# Redesigning a minibinder for a molybdopterin synthase subunit

The target is the molybdopterin synthase sulfur carrier subunit from Euryarchaeota.

Target sequence: MVKVKLFANFREIAGVREVEIDARDVYELLNKLVVEFPKMRELVFEGDRVREYVNIMVNEDLVRGNKDLSPSDVVAIFPPVSGGK

Starting minibinder: SLERKEKEFRSPKNIERVLKILEKYAKKIKSKVNFEALSKDLVEQIVNGEFNREEFIKKYSEKGVSKEDLEKIIQYAAFAIFKAFNEYIDELQ

Co-folded model of the target and the binder:
């Protein structure tokens, strides 16, 4: 189970600061997240693609694209400051 | 309301909290630039609603900071601000 920390409008939709999701990579994690919280779909995806401006951090490292995950990893998801969308 | 809490968040105490978080998470980048001045400028622009991404990148690119590093610093600053804001909101509860 990977710990997912939620900020800003992600936290507001979920009603919690963090959740645990069983996922082997970032894209699987994001898909499961929007299944659990359907209102997040529009924040994370445009069609089938992950939106480029969604910020993802694995542990302390910013991540672009897909990355394999271990159960000890912590993923943070947050919006951009300048996009305000 | 969230808008009122965002306005109250702009205090010097909360800005200092943001800068401490940013320093922690952007450690690798810190050693390459005059990070303290850059990060303070960035955070103050964002918190005061004065941030322009293209102008900020241009300003610090002219001072020798790579665009890649500037984009990472901006992303870490967003994280630091949201994390500090969550902590601030929790303290009000």
């Amino acid at each position: 189970m990977v710990k997912v920390k939620l900020f800003a409008n992600f936290r507001e939709i979920a009603g919690v600061r963090e959740v645990e999701i069983d996922a082997r990579d970032v894209y699987e994690l994001l898909n499961k997240l929007v299944v659990e919280f359907p209102k997040m779909r529009e924040l994370v995806f445009e069609g089938d693609r992950v939106r480029e401006y969604v910020n993802i951090m694995v542990n302390e490292d910013l991540v672009r694209g897909n990355k394999d995950l271990s159960p000890s990893d912590v993923v943070a998801i947050f919006p951009p400051v300048s996009g305000g969308k | 309301s969230l808008e009122r809490k965002e306005k109250e968040f702009r205090s010097p105490k909360n800005i200092e909290r943001v800068l401490k978080i940013l320093e922690k998470y952007a450690k690798k980048i810190k050693s390459k630039v005059n990070f303290e001045a850059l990060s303070k400028d960035l955070v103050e622009q964002i918190v005061n609603g004065e941030f322009n991404r293209e102008e900020f990148i241009k300003k610090y690119s002219e001072k020798g900071v790579s665009k890649e590093d500037l984009e990472k610093i901006i992303q870490y600053a967003a994280f630091a601000i949201f994390k500090a804001f969550n902590e601030y909101i929790d303290e009000l509860q």

All structures and binding effects here are computed rather than measured, and they could be mistaken.

## Variant 1: F79L

The predicted affinity of F79L comes out far behind that of the parent sequence (the best design so far, here the starting one). Binder Phe79, in helix 5, rests on the target's Phe7, Met57 and Phe78. Leucine reaches the same residues, but its smaller, branched side chain probably covers this hydrophobic patch less well than a flat ring. Further along the helix, binder Asn86 stops packing against target Arg11, and binder Asp90 loses its salt bridge to that arginine.

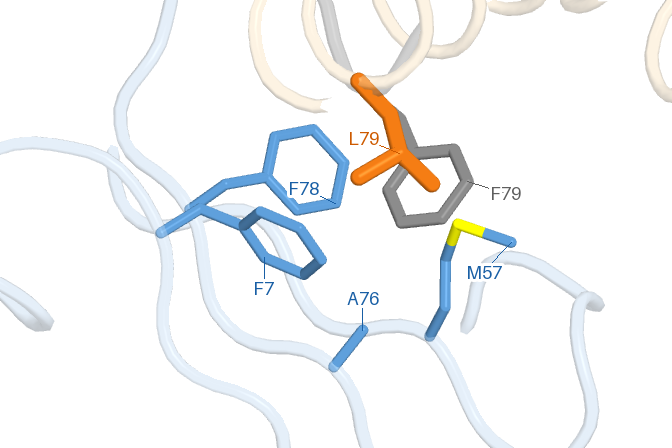
F79L beside target Phe7, Met57, Ala76 and Phe78, with the old side chain in gray, the new one in orange and target residues in blue. Dashes in these pictures mark polar contacts in a single prediction; only those that persist from model to model count as bonds in the text.

## Variant 2: K72M

In predicted binding, K72M and the parent sequence tie. Binder Lys72, earlier in helix 5, leans on target Leu62, and methionine does likewise. Both offer a long, flexible chain for nonpolar contact, so the lysine's charge appears dispensable. The parent sequence stays.

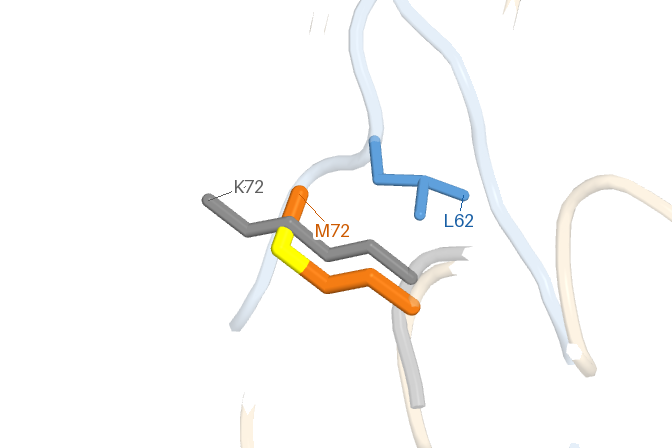
K72M next to target Leu62.

## Variant 3: Y76K + F82M + A84L + D90E

Per the model, this helix 5 combination probably lowers affinity sharply. In the parent sequence, binder Tyr76 covers target Met57 and Leu62 and hydrogen bonds to the backbone of Glu60. Binder Phe82 sits among target Phe7, Ala8, Phe78, Pro79 and Val81. The binder's Asp90 pairs with target Arg11 and Arg17, while its Ala84 has no regular partner.

The variant cannot be placed reliably on the target. Losing two aromatic rings is a plausible cause, though no single substitution can be blamed.

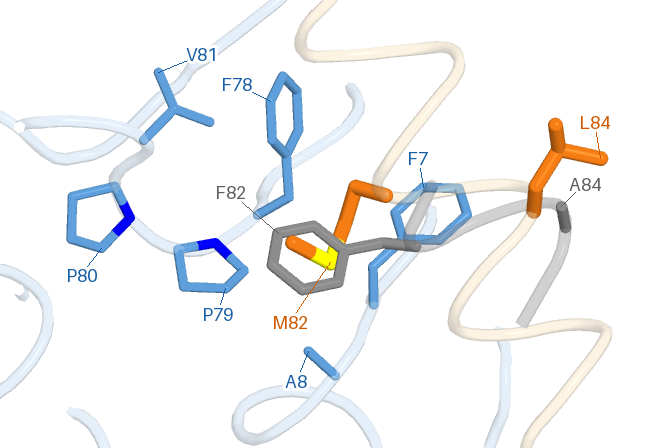
F82M and A84L, with target Phe7, Ala8, Phe78 and Pro79 to Val81.

## Variant 4: K28R + Y76L + F82R + D90S

This variant's predicted affinity sinks below that of the parent sequence. In binder helix 2, Lys28 forms a salt bridge with target Asp61, which arginine does not keep despite its matching charge. Binder Leu76 holds on to target Leu62 but gives up Met57 and the backbone bond to Glu60.

Binder Arg82 still lies against target Phe7, Ala8 and Pro79 and hydrogen bonds to the Pro80 backbone, but it leaves Phe78 and Val81. Uncharged Ser90 lets go of both target arginines, and binder Asn86 no longer packs against Arg11. The one new bond apparently cannot repay these scattered losses.

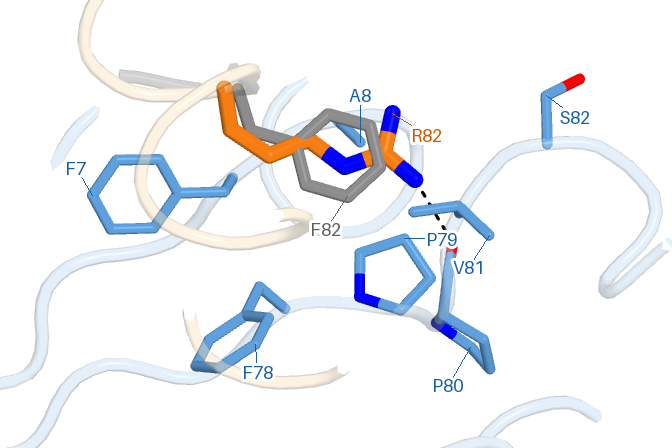
F82R among target Phe7, Ala8 and Phe78 to Ser82.

## Variant 5: Y25R + K72M + Y76M + F79T

Per the model, these substitutions probably impair recognition of the target severely, and no dependable binding arrangement emerges. Binder Tyr25, in helix 2, normally lies against target Met57 and Glu60. Replacing it along with Tyr76 and Phe79 strips away the aromatic rings that surround target Met57. Since K72M was neutral alone, those three changes are the likelier culprits.

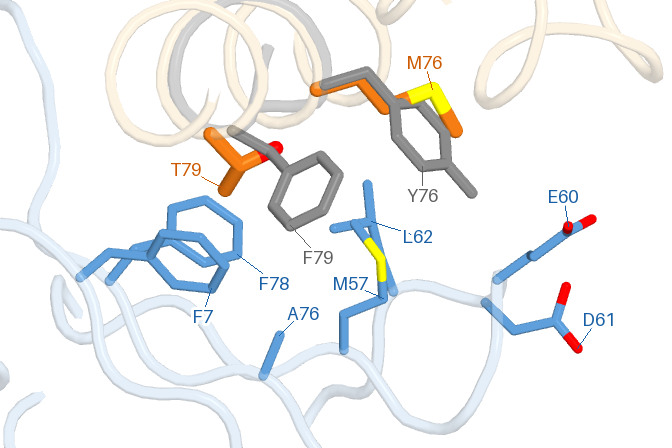
F79T and Y76M laid onto the earlier design's pose, near target Phe7, Met57, Glu60, Leu62 and Phe78.

## Variant 6: I46A + Y76K + F79P + N86D

Set against the parent sequence, this variant comes out far behind in predicted affinity. Its position on the target is uncertain, so any explanation rests on chemistry. Alanine shortens binder Ile46, the helix 3 residue touching target Val81. Lys76 brings charge to a largely nonpolar patch, and Pro79 both removes an aromatic ring and risks kinking helix 5. Asp86 replaces the asparagine that hydrogen bonds to target Arg11. Their separate effects cannot be untangled.

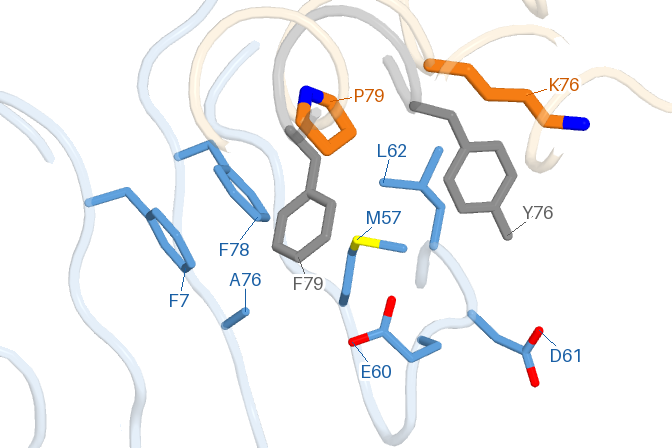
F79P and Y76K, with target Phe7, Met57, Glu60, Leu62 and Phe78.

## Variant 7: F79H

Comparing F79H with the parent sequence gives the parent a large advantage in predicted binding. Histidine keeps a flat ring at binder position 79 and still meets target Phe7, Met57 and Phe78, but it is smaller and more polar than phenylalanine. Together with F79L, this suggests that the patch needs both size and hydrophobicity. Touching the same neighbors is not enough.

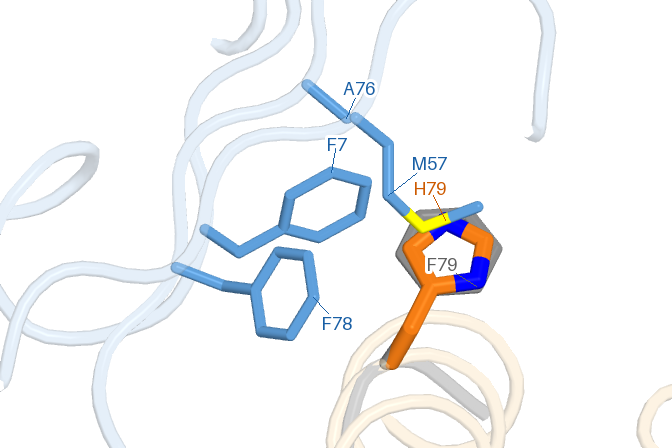
F79H against target Phe7, Met57, Ala76 and Phe78.

## Variant 8: K72R

Per the model, K72R probably boosts affinity for the target. Binder Arg72 rests on target Leu62, just as lysine and methionine did, so the contacts do not explain the gain. Its broad, flat guanidinium group may simply cover the leucine better. This variant becomes the parent sequence.

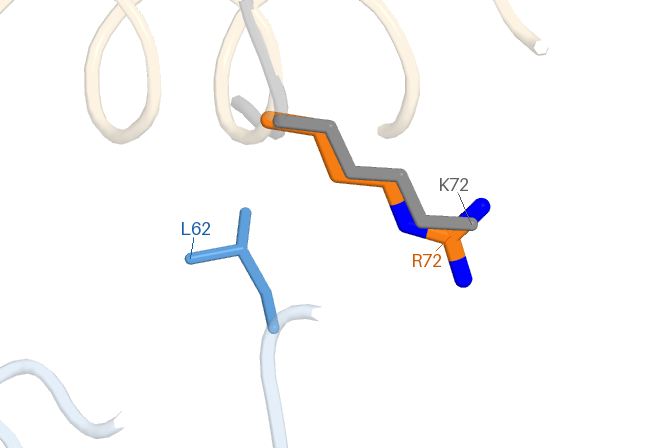
K72R next to target Leu62.

## Variant 9: I81Y

The I81Y variant's predicted affinity stays level with the parent sequence. Binder Ile81, in helix 5, has no lasting contact with the target, and tyrosine only grazes target Val81.

Elsewhere, contacts reshuffle. Target Glu60 gains a hydrogen bond from binder Tyr25 and packing from Lys28, but loses a salt bridge with binder Lys27 and its backbone bond with Tyr76. Binder Phe82 also reaches target Pro80. These shifts seem to cancel, and the substitution is set aside.

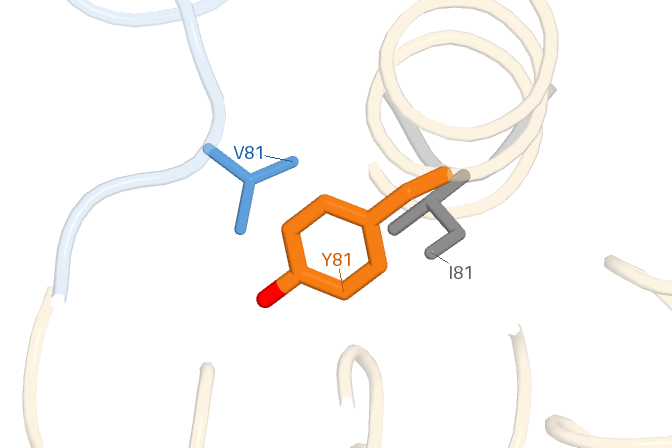
I81Y near target Val81.

## Variant 10: K24M + I73L + I81Y + K83E

Per the model, this set probably enhances recognition of the target. The clearest change is at binder position 83, in helix 5. Lysine only brushed target Phe7, whereas glutamate packs against it and forms a salt bridge with target Lys5. The charge reversal gives that positive target residue a complementary partner.

Binder Met24 drops the lysine's faint contact with target Glu60, and binder Lys27 loses its salt bridge there. Binder position 73 stays off the target, and Tyr81 again just skims target Val81. K83E is the most appealing explanation, but it is not tested alone. All four substitutions enter the parent sequence.

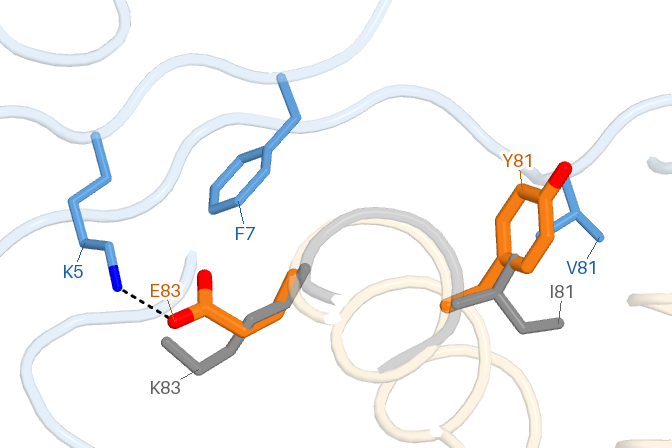
K83E and I81Y, with target Lys5, Phe7 and Val81.

## Variant 11: F79L

Measured against the updated parent sequence only in the model, F79L comes out far behind in affinity. Binder Phe79 now touches target Ala76 as well as Phe7, Met57 and Phe78, and leucine falls short of that alanine. Binder Tyr25 also leaves target Met57, and binder Gln75 loses its hydrogen bond to target Asn55.

A new backbone-to-backbone bond between binder Phe51 and target Gly84 does not compensate. The preference for phenylalanine holds in both backgrounds.

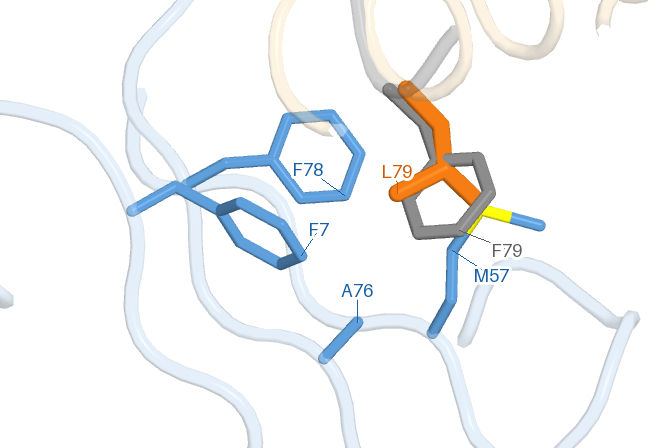
F79L against target Phe7, Met57, Ala76 and Phe78.

## Variant 12: A37K

A37K versus the parent sequence is a tie in predicted binding. Binder position 37 lies in helix 3, and neither alanine nor lysine engages the target from there. The added charge has no target partner to attract, and the parent sequence is unchanged.

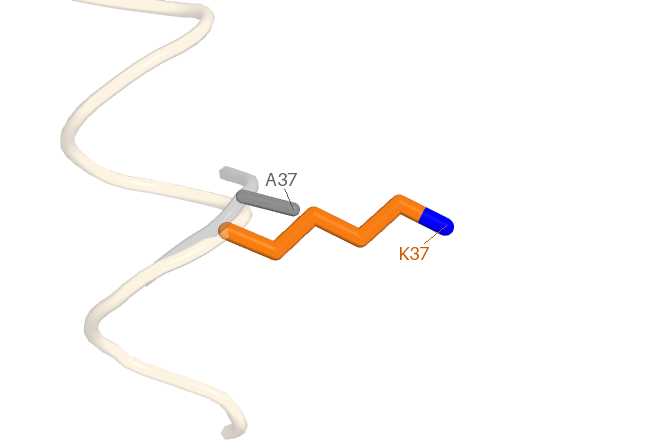
A37K, with no target residue close enough to draw.

## Variant 13: S11D

Per the model, S11D probably does not alter affinity. Binder position 11 sits in a loop, away from the target with either serine or aspartate. Some packing appears elsewhere: binder Leu2 on target Ala8, binder Lys28 on target Glu60, and binder Tyr81 on target Val81. These extra contacts bring no clear benefit, and the parent sequence stays.

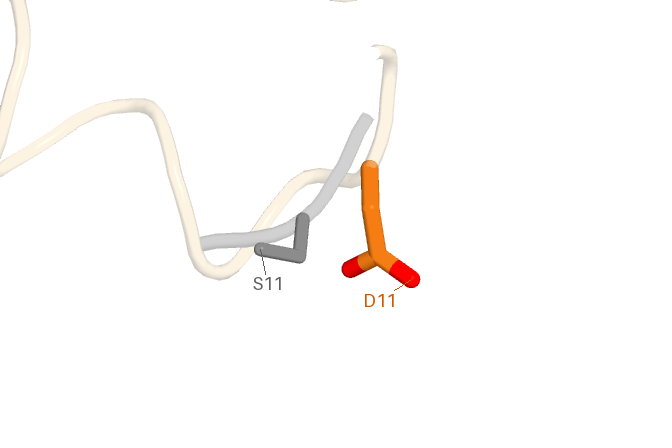
S11D with the old binder laid onto the new pose, and no target residue near enough to draw.

## Variant 14: Y25E + Q75L + F79L + D90E

This variant's predicted affinity sinks far below that of the parent sequence. Binder Glu25 abandons the tyrosine's contacts with target Met57 and Glu60, perhaps partly because the two glutamates repel. Binder Leu75 spreads across target Asn55, Met57, Leu62 and Phe78 but cannot make the glutamine's hydrogen bond to Asn55.

Binder Leu79 again misses target Ala76, and Glu90 pairs with target Arg17 but no longer with Arg11. Binder Tyr76 slips off target Leu62, while binder Leu2 picks up target Ala8. F79L causes a large predicted loss by itself, so this result says little about the other three.

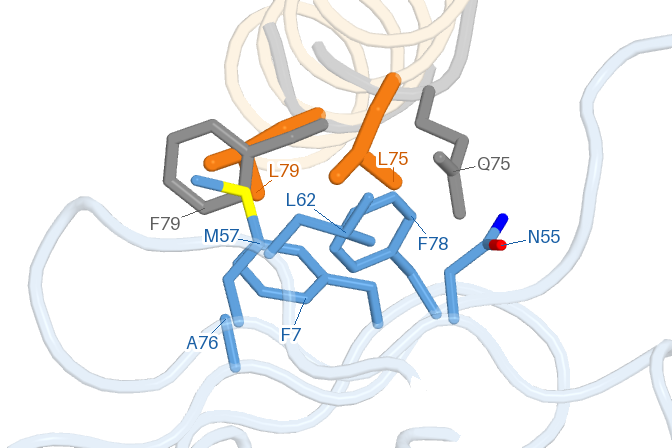
F79L and Q75L, with target Phe7, Asn55, Met57, Leu62, Ala76 and Phe78.

## Variant 15: R53Y + A78L

Per the model, this pair probably impairs recognition of the target. In binder helix 4, Tyr53 lies against target Lys85 as the arginine did. In helix 5, binder Ala78 touches target Phe78, and the larger leucine also reaches target Val81, while binder Ile46 loses its contact with that valine. Leucine may be crowding a space that suits a small residue, though R53Y could also contribute.

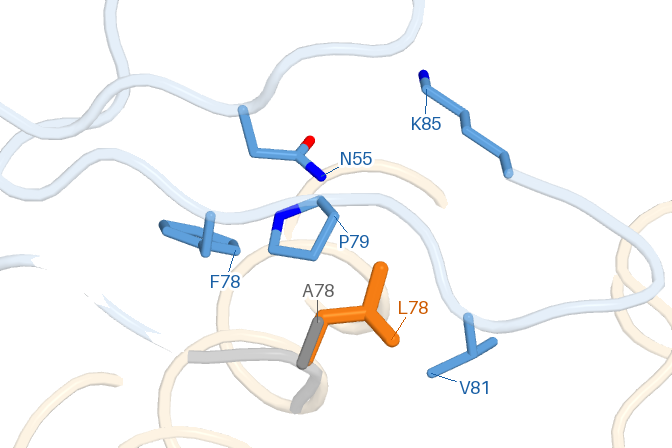
A78L among target Asn55, Phe78, Pro79, Val81 and Lys85.

## Variant 16: R72Y

The predicted affinity of R72Y comes out even with the parent sequence. Binder Tyr72 keeps the contact with target Leu62 and extends to target Arg64, while binder Lys27 regains its salt bridge with target Glu60. Tyrosine and arginine both end in flat groups, which fits the idea that shape matters more than charge here. Arg72 is retained.

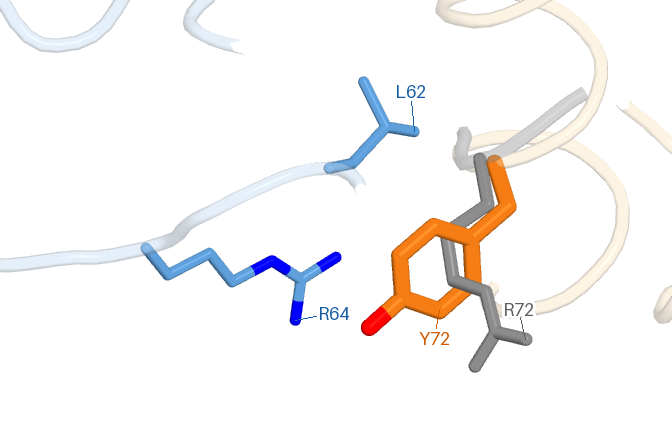
R72Y beside target Leu62 and Arg64.

## Variant 17: E6L + S11D

In predicted binding, E6L + S11D has the advantage over the parent sequence. Neither binder position 6, in helix 1, nor position 11 contacts the target consistently, before or after. However, binder Leu2 now settles on target Ala8 and Asn9, and binder Lys28 packs against target Glu60.

S11D alone was neutral and produced these same contacts apart from Asn9, which points to E6L, by itself or together with S11D. Leucine might steady or reposition helix 1, but that indirect effect is a guess. Both substitutions are kept.

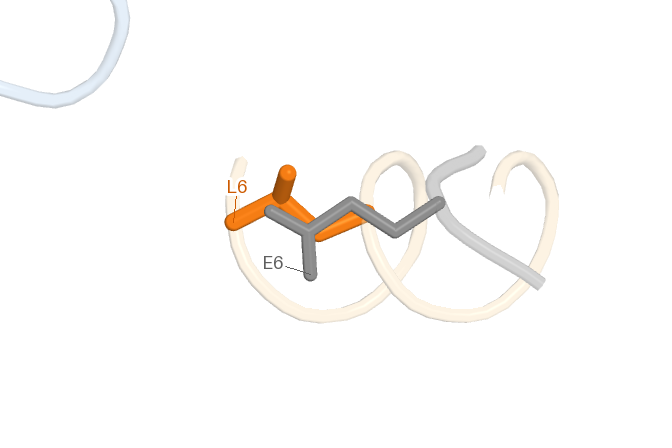
E6L, with no target residue close enough to draw.

## The final design

Variant 17 is the best design overall. It carries E6L + S11D + K24M + K72R + I73L + I81Y + K83E, has a confidently modelled interface, and is predicted to bind far better than the starting minibinder.

Final sequence: SLERKLKEFRDPKNIERVLKILEMYAKKIKSKVNFEALSKDLVEQIVNGEFNREEFIKKYSEKGVSKEDLERLIQYAAFAYFEAFNEYIDELQ

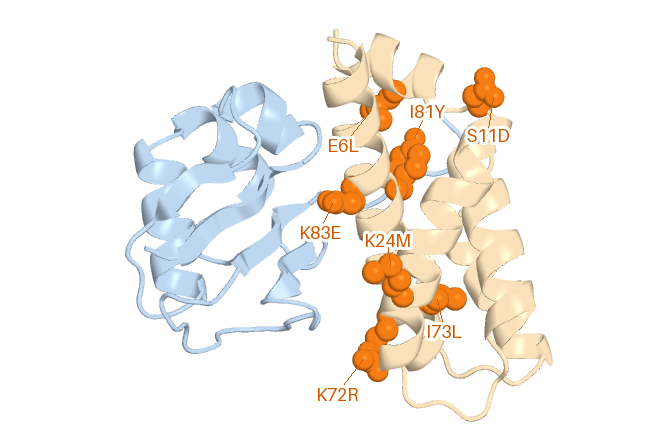
The final complex, with the target in pale blue, the binder in pale orange and the side chains that differ from the start as orange spheres.

## What this target wants from a binder

The predictions favor a helix that lays aromatic side chains across the target's hydrophobic patch at Phe7, Met57 and Phe78. Binder Phe79 has the strongest support, since both leucine and histidine cost a great deal of predicted affinity. Binder Tyr25, Tyr76 and Phe82 flank it and also look worth keeping, although they were only changed in groups. Binder Ile46 and Phe51 cover target Val81, and a broad, flat residue such as arginine or tyrosine at binder position 72 suits target Leu62.

Around this core, the favored design matches the target's charges. Binder Glu83 meets target Lys5, Asp90 meets Arg11 and Arg17, Lys28 meets Asp61, and Glu71 meets Arg64. Amide side chains supply hydrogen bonds, from binder Gln75 to target Asn55 and from binder Asn86 to target Arg11 and the Leu6 backbone.

The predictions argue against shrinking the aromatic core or making it polar, against proline within helix 5 and, more tentatively, against extra bulk at binder position 78. They also caution against judging by contacts alone, since new ones often bring no predicted gain and unchanged ones can hide a large loss.